Fitting a three-helix minibinder to a Streptomyces repeat protein

The starting design is a 77-residue minibinder that rests mainly on its first and third helices. Its target is a pyrrolo-quinoline quinone repeat domain-containing protein from Streptomyces, possibly just one domain of it.

Target: MDAASGGRRWQRSYGRDTWPTPAVGDGTVYLGSNGWYLWAVDAATGKERWKQETGAAHQSSPTVAEDTVYIGSEDMSLRAVNAATGEERCRLHTRGKVNSPPVVADGSVYVSSQDNFLHAVHT

Starting design: MLSSKERRMAIHAMIAVLINRLDELEAKGKSEKVKEAKKKAKEYQEEGKKFKGGSEEQYRAFWSAFQKILELIEKLQ

In silico complex, binder last:
Amino acid sequence: MDAASGGRRWQRSYGRDTWPTPAVGDGTVYLGSNGWYLWAVDAATGKERWKQETGAAHQSSPTVAEDTVYIGSEDMSLRAVNAATGEERCRLHTRGKVNSPPVVADGSVYVSSQDNFLHAVHT
Amino acid sequence: MLSSKERRMAIHAMIAVLINRLDELEAKGKSEKVKEAKKKAKEYQEEGKKFKGGSEEQYRAFWSAFQKILELIEKLQ
Repeated sequence: MDAASGGRRWQRSYGRDTWPTPAVGDGTVYLGSNGWYLWAVDAATGKERWKQETGAAHQSSPTVAEDTVYIGSEDMSLRAVNAATGEERCRLHTRGKVNSPPVVADGSVYVSSQDNFLHAVHT
Repeated sequence: MLSSKERRMAIHAMIAVLINRLDELEAKGKSEKVKEAKKKAKEYQEEGKKFKGGSEEQYRAFWSAFQKILELIEKLQ
């Protein structure tokens, strides 16, 4: 059996999906999942630093900026959580789902919402 | 957009999450129920060790596999 061929078959078996993508910042990997958890994992050792339950609503890919992780949600919110602990610092409520990754620029965080507005908050 | 190095870091982290969650379930006495998920997590780990930070498609396969395997694990609660 050709091991290389087997590895390529494994990769094709899983295909593509629209699940949240990871974020990386300051030696930590932030992993989201739809309806389960947001994990913070040490990038060098693979050890969990923290995990926080996110509830049933689907979450966007996280975006990390310094000491804060920003996450959009289909519960119509943008959350800012402490990067070290996962504890929520604040939450912006929108009138539509927030499933696009937040974008950080020039001291602000921008999110597109399904309410057809671009929302901005100061960091 | 993750770099190749960051993609490798992310795959390593995803492996660790799957292993840790399976260990937690086994500690709760669910060893028999997790056998299929453990097999898939082991395959994931072996394929992840081979990942060199190549194409976006390769990375997306790891990302998709992580979510599907995690779904199997979380249904066992």

Along the binder's helix 1, Ala10, Ala13, Met14 and Val17 cover a nonpolar patch formed by target Pro22, Val29, Leu31, Trp39 and Val41. Helix 3 lies against loops bearing target Trp19 and Trp36, while helix 2 touches target Trp10. All structures and outcomes here come from computed models of the interface, not from measurements.

Does A10Y with E74H strengthen, weaken or preserve binding? It weakens it greatly, by the computed estimate. Binder Ala10 sits against target Pro22, and binder Glu74 against target Trp36, but the mutant cannot be placed reliably. Tyrosine may be too large for the alanine's space, though either substitution could be responsible.

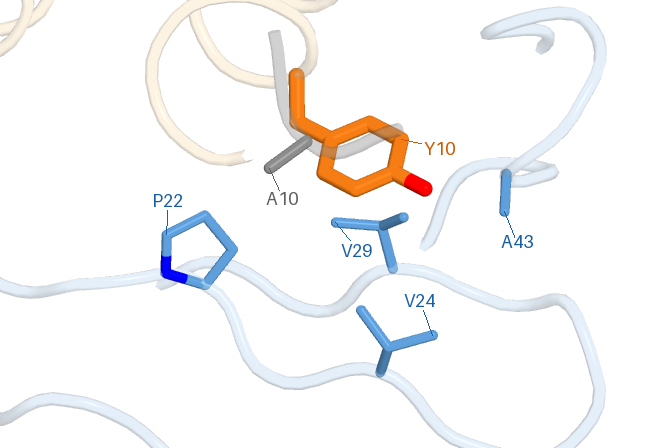
A10Y near target Pro22 and Val24, with the old side chain gray, the new one orange and target residues blue. Throughout, dashed lines are the polar contacts of just the one model drawn; a bond that most other predictions lack is treated as absent in the text.

Does the A16S and K40F mutant retain less affinity than the starting design? No, it is predicted to retain about the same. Binder Ser16 touches target Gly46 as alanine did, while position 40 on helix 2 loses a glancing contact with target Tyr14. Other contacts with target Trp10, Gln11 and Tyr14 also go, suggesting that stretch contributes little. The pair is not kept.

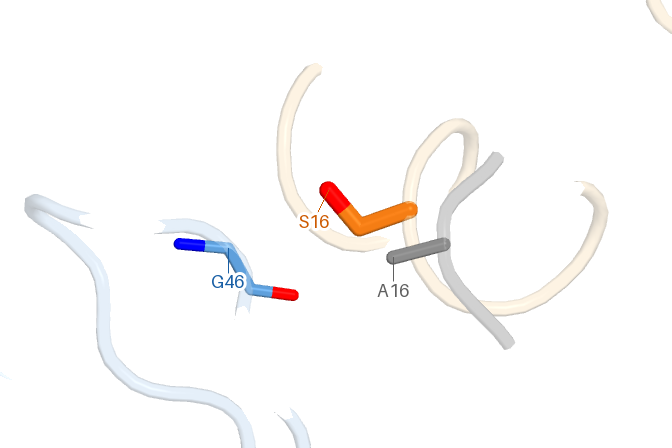
A16S beside target Gly46.

Is M9W with A10F a favourable change? No, it is predicted to be very unfavourable. These helix 1 positions originally meet target Ala43 and Pro22, and with large rings at both, no dependable binding arrangement emerges. Crowding is a plausible cause.

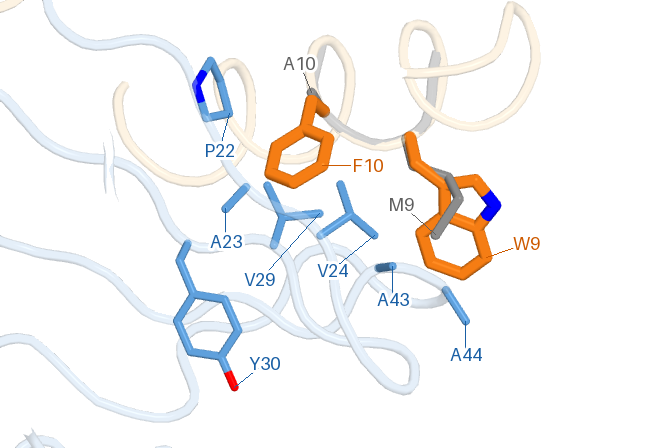
M9W and A10F laid onto the earlier pose, near target Pro22, Val24 and Ala43.

Is the R60L and F66L mutant a stronger binder? No, it is modelled as far weaker, with no clear position on the target. On helix 3, Arg60 only grazes target Asp17, and Phe66 target Leu31 and Gly32. Such light contacts do not explain so large a loss.

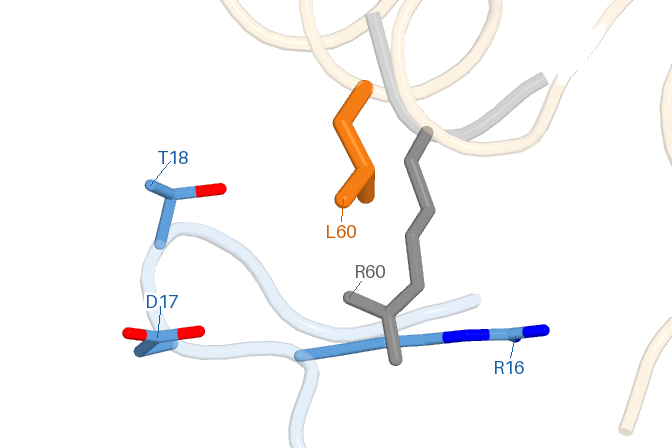
R60L near target Arg16, Asp17 and Thr18.

If the binder carried W63H and L72I, would binding get stronger? Yes, it is predicted to, and this becomes the working design. On helix 3, Trp63 lay against target Trp19, Pro20 and Thr21. The smaller His63 keeps a hydrogen bond to the target's Pro20 backbone and nestles against its Trp19 and Pro22, perhaps fitting this loop more easily. Binder position 72 makes no lasting contact before or after, but could contribute indirectly.

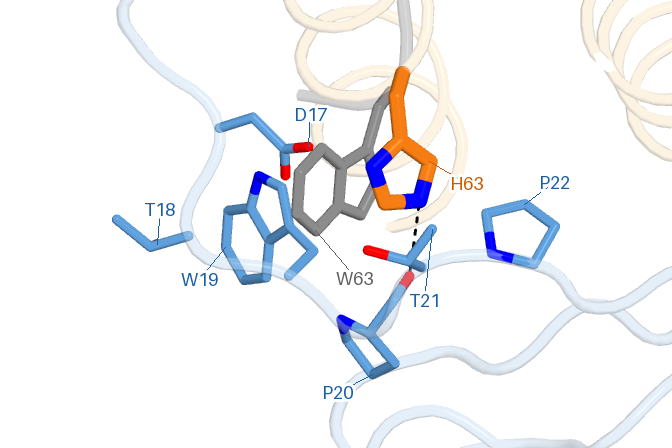
W63H against target Trp19, Pro20, Thr21 and Pro22.

What is the best estimate for A13I with E74N: stronger, weaker or unchanged? Much weaker, in the prediction. Binder Ala13 faces target strand residues Val29 and Val41, and binder Glu74 meets target Trp36 and Tyr37. The mutant finds no convincing fit, possibly because branched isoleucine holds helix 1 off the strands.

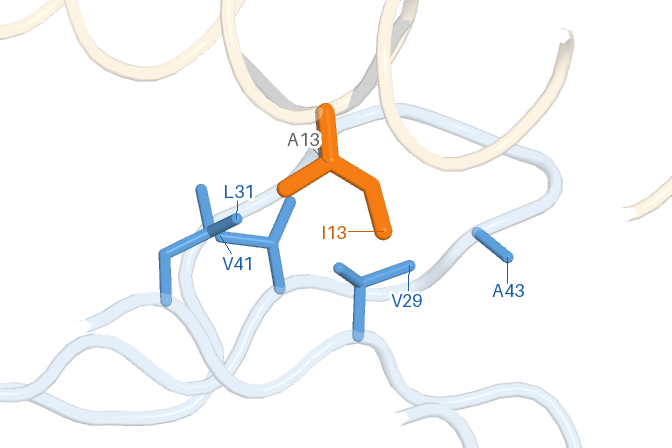
A13I laid onto the earlier pose, near target Val29 and Val41.

Does the E71K and E74K mutant retain less affinity than the working design? No, it is predicted to hold more, and both lysines are carried forward. Binder position 71 lets go of target Trp36, while Lys74 lies along that ring and hydrogen-bonds to the target's Gly35 backbone. Lysine's long carbon chain and terminal amine seem suited to this double job. Binder Arg21, Leu70 and Gln77 also gather around target Trp36, although binder Glu24 loses its salt bridge to target Lys51. The gain belongs to the pair.

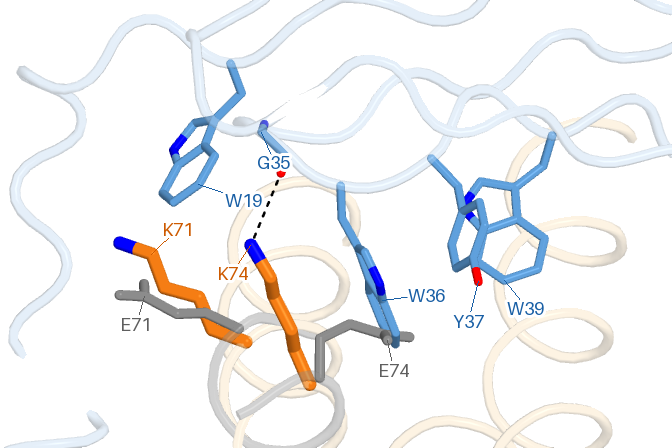
E71K and E74K near target Gly35 and Trp36.

Would M14L with K74L be favourable for binding? No, the predicted effect is strongly unfavourable, and the binder's placement becomes uncertain. Leucine cannot make the side-chain hydrogen bond from binder Lys74 to target Gly35, and may fit target Leu31 less well than the binder's flexible Met14.

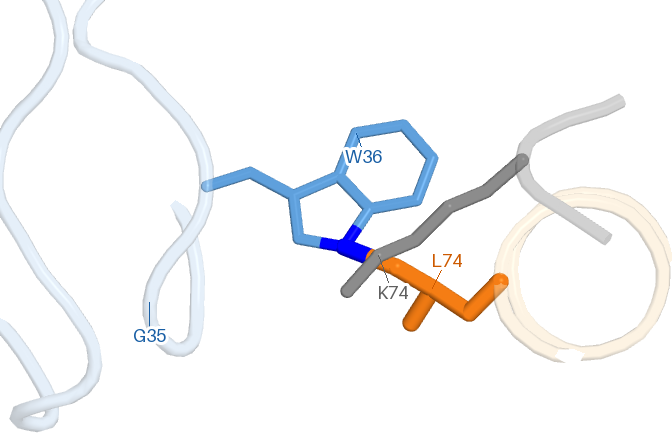
K74L beside target Gly35 and Trp36.

Do M9V and Q67N make a stronger binder? No, it is expected to bind about as well, so the working design stays. Binder Val9 keeps methionine's contact with target Ala43 but not Val24. On helix 3, Asn67 hydrogen-bonds to the backbone of target Asp17 and Trp19, where glutamine reached target Gly32. The loop backbone seems to offer an amide alternative partners.

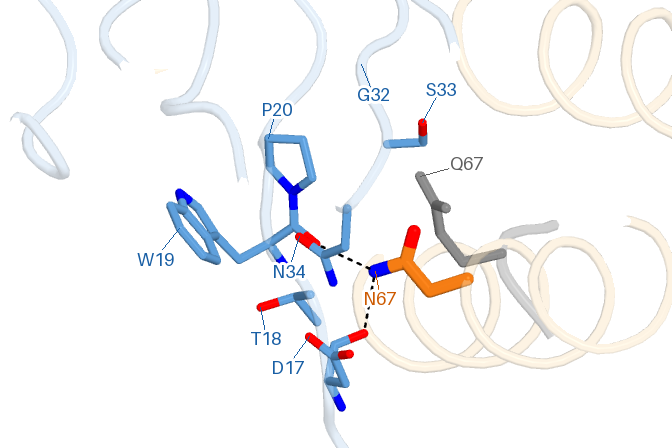
Q67N among target Asp17, Trp19 and Gly32.

With M14A and K74D, would binding get stronger? No, it is predicted to weaken sharply, leaving no trustworthy model of the complex. Alanine removes most of the side chain that covers target Leu31, and aspartate cannot donate lysine's hydrogen bond to target Gly35. Either loss could matter.

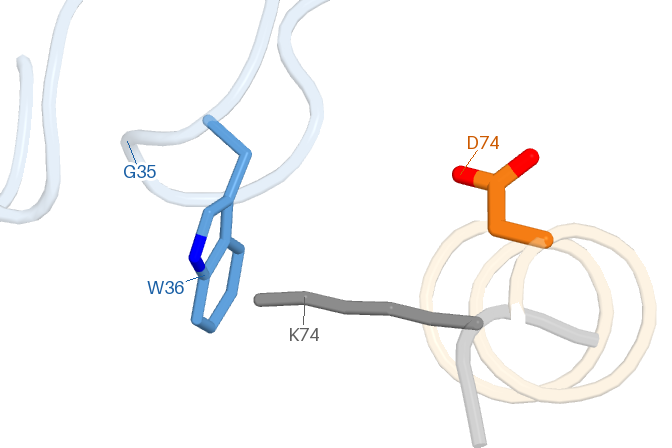
K74D beside target Gly35 and Trp36.

Does V17F with K74E strengthen, weaken or preserve binding? It weakens it, by this prediction. Binder Val17 touched only target Trp39, whereas Phe17 also reaches target Leu31, Val41 and Gly46. Binder Glu74 leaves target Gly35 and Trp36 to hydrogen-bond with target Ser33 and Trp39, and binder Ala10, Ala13 and Ala16 each give up some packing. The new contacts apparently do not repay those lost.

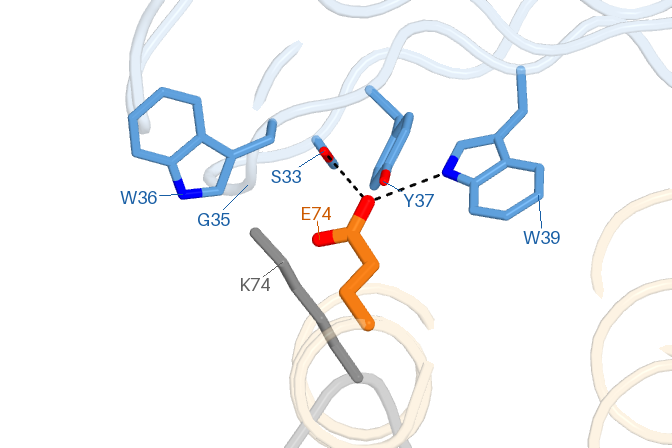
K74E near target Ser33, Trp36 and Trp39, with the old binder laid onto the new pose.

Does the A10Y and S64L mutant hold less affinity than the working design? Yes, far less is predicted. Binder Ala10 and Ser64 rest on target Pro22 and Trp19 respectively, and the mutant has no well-defined seat. A ring at position 10 again accompanies a large loss, which suggests tight space, though it is never tested alone.

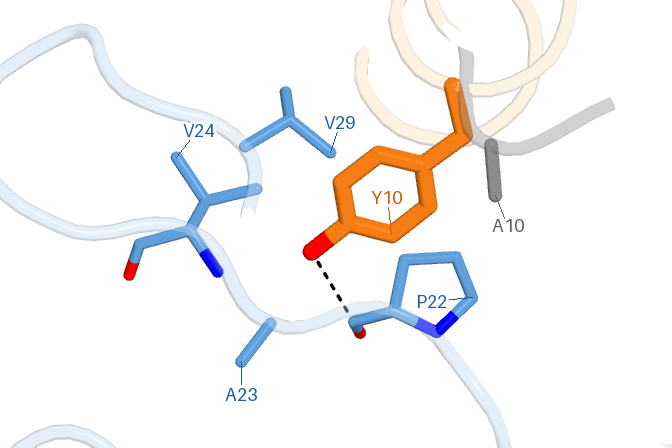
A10Y near target Pro22, Ala23, Val24 and Val29.

Is E6S together with M9K a favourable change? No, it is computed to be highly unfavourable, and no reliable fit appears. Binder Glu6 and Met9 both lean on target Val24, with the methionine also touching target Ala43. Shortening one and charging the other may leave this nonpolar spot poorly covered.

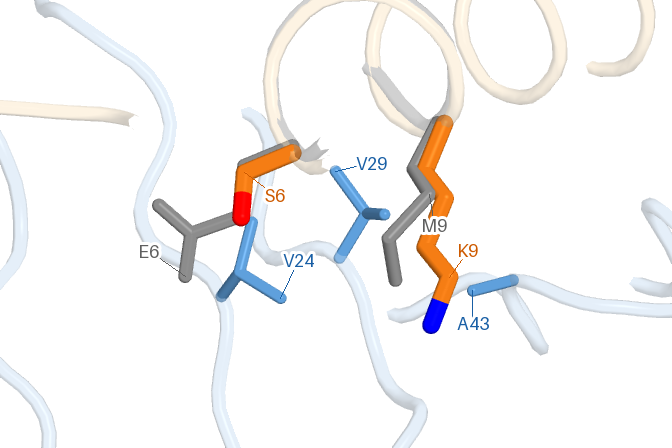
E6S and M9K laid onto the earlier pose, near target Val24 and Ala43.

Is the M9E and V17S mutant a stronger binder? No, it is predicted to be much weaker, and how it would sit is unclear. A charge now replaces the methionine facing target Val24 and Ala43, and a hydroxyl-bearing side chain replaces the valine on target Trp39. Burying polar groups there is probably costly.

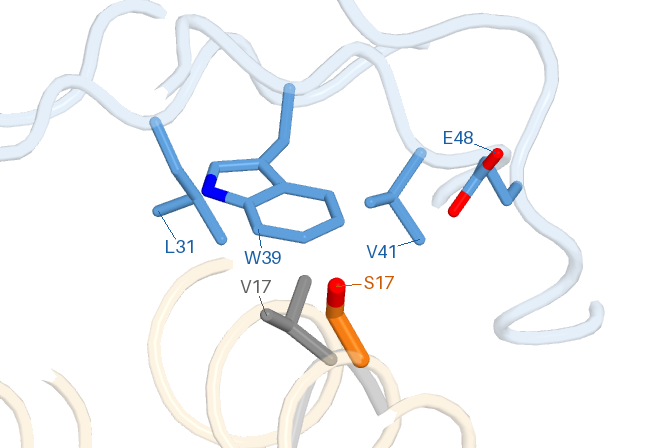
V17S laid onto the earlier pose, near target Leu31, Trp39 and Val41.

If the binder carried V17F and S64T, would it bind more strongly? Yes, according to the prediction, and both join the working design. Binder Phe17 spreads beyond valine's contact with target Trp39 onto target Leu31 and Val41, while Thr64 drops serine's contact with target Trp19. The binder shifts, bringing its Leu2 to target Val24 and its His12 to target Ala44. Phenylalanine plausibly fills the nonpolar patch better, but its earlier loss alongside K74E shows that the accompanying substitution matters.

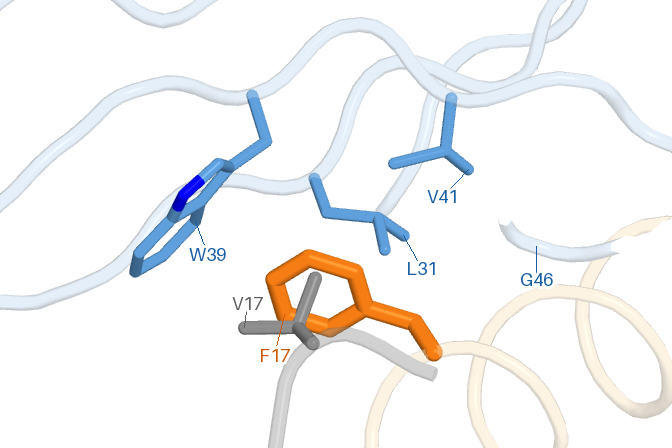
V17F against target Leu31, Trp39 and Val41.

Would F17W with Q77L strengthen, weaken or preserve binding? It would weaken it severely, by the computed estimate, with no settled placement. Tryptophan may overfill the space phenylalanine occupies among target Leu31, Trp39 and Val41. Replacing the binder's terminal Gln77, which touches target Trp36, could also contribute.

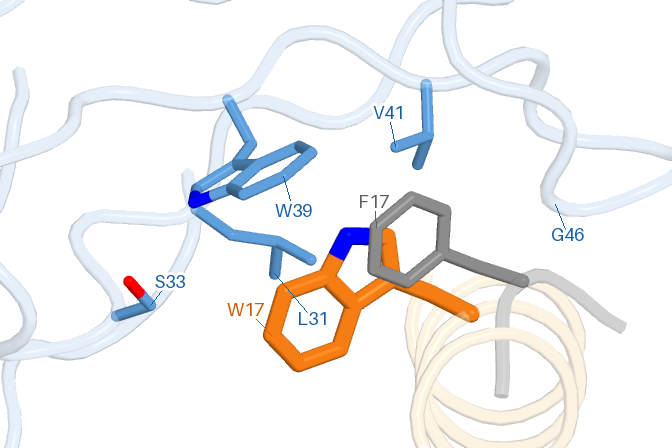
F17W near target Leu31, Trp39 and Val41.

Does the E6Y and Q67L mutant retain less affinity? Yes, it is predicted to retain much less, and its contacts cannot be assigned with confidence. Leucine lacks the amide that links binder Gln67 to the target's Gly32 backbone, and tyrosine adds bulk beside target Val24. Either might unseat the binder.

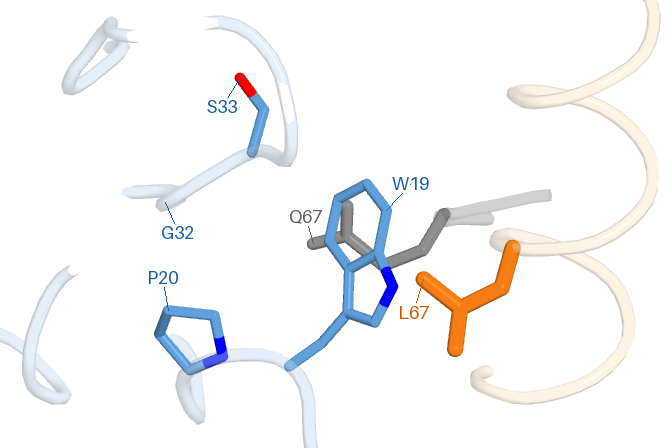
Q67L near target Trp19 and Gly32.

Is H12L with Y59V favourable for binding? No, it is modelled as very unfavourable. Binder Leu12 loses histidine's packing and backbone hydrogen bond at target Ala44, and binder Val59 loses tyrosine's faint touch on target Pro22. The hydrogen bond from binder His63 to target Pro20 also goes, suggesting that the disturbance spreads beyond the substituted sites.

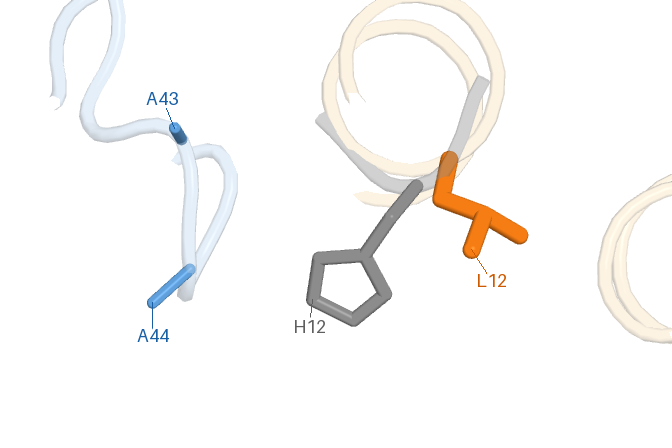
H12L beside target Ala43 and Ala44.

The best design overall carries V17F, W63H, S64T, E71K, L72I and E74K. It is predicted to bind far better than the starting design, with a confidently modelled interface.

Final design: MLSSKERRMAIHAMIAFLINRLDELEAKGKSEKVKEAKKKAKEYQEEGKKFKGGSEEQYRAFHTAFQKILKIIKKLQ

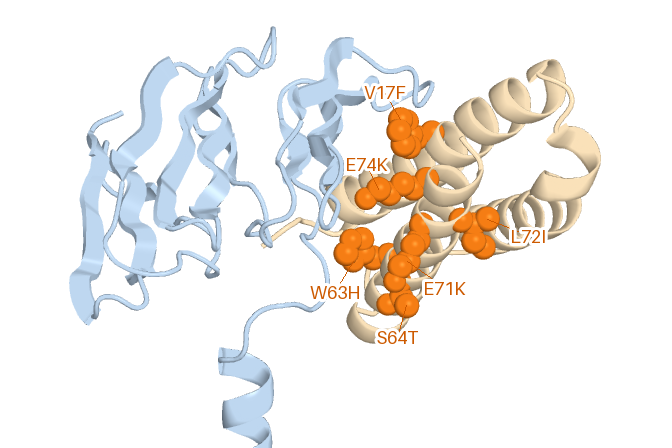
The final complex, with the target pale blue, the binder pale orange and side chains that differ from the start as orange spheres.

The predictions favour a helix 1 closely matched to the target's nonpolar patch, though paired substitutions make each position's role an inference. That means small alanines at binder positions 10 and 13, a nonpolar residue at 9, methionine at 14, and phenylalanine at 17 over target Leu31, Trp39 and Val41.

Around that patch, they favour side chains that both pack and hydrogen-bond to the target's loop backbone: binder His12 to target Ala44, binder His63 to target Pro20, binder Gln67 to target Gly32, and binder Lys74 to target Gly35. Binder Leu70 and Gln77 join that lysine around target Trp36. The binder changes to avoid, on these predictions, are bulk at 10 or 13, charge at 9, serine or tryptophan at 17, and leucine in place of the hydrogen-bonding side chains at 12, 67 or 74.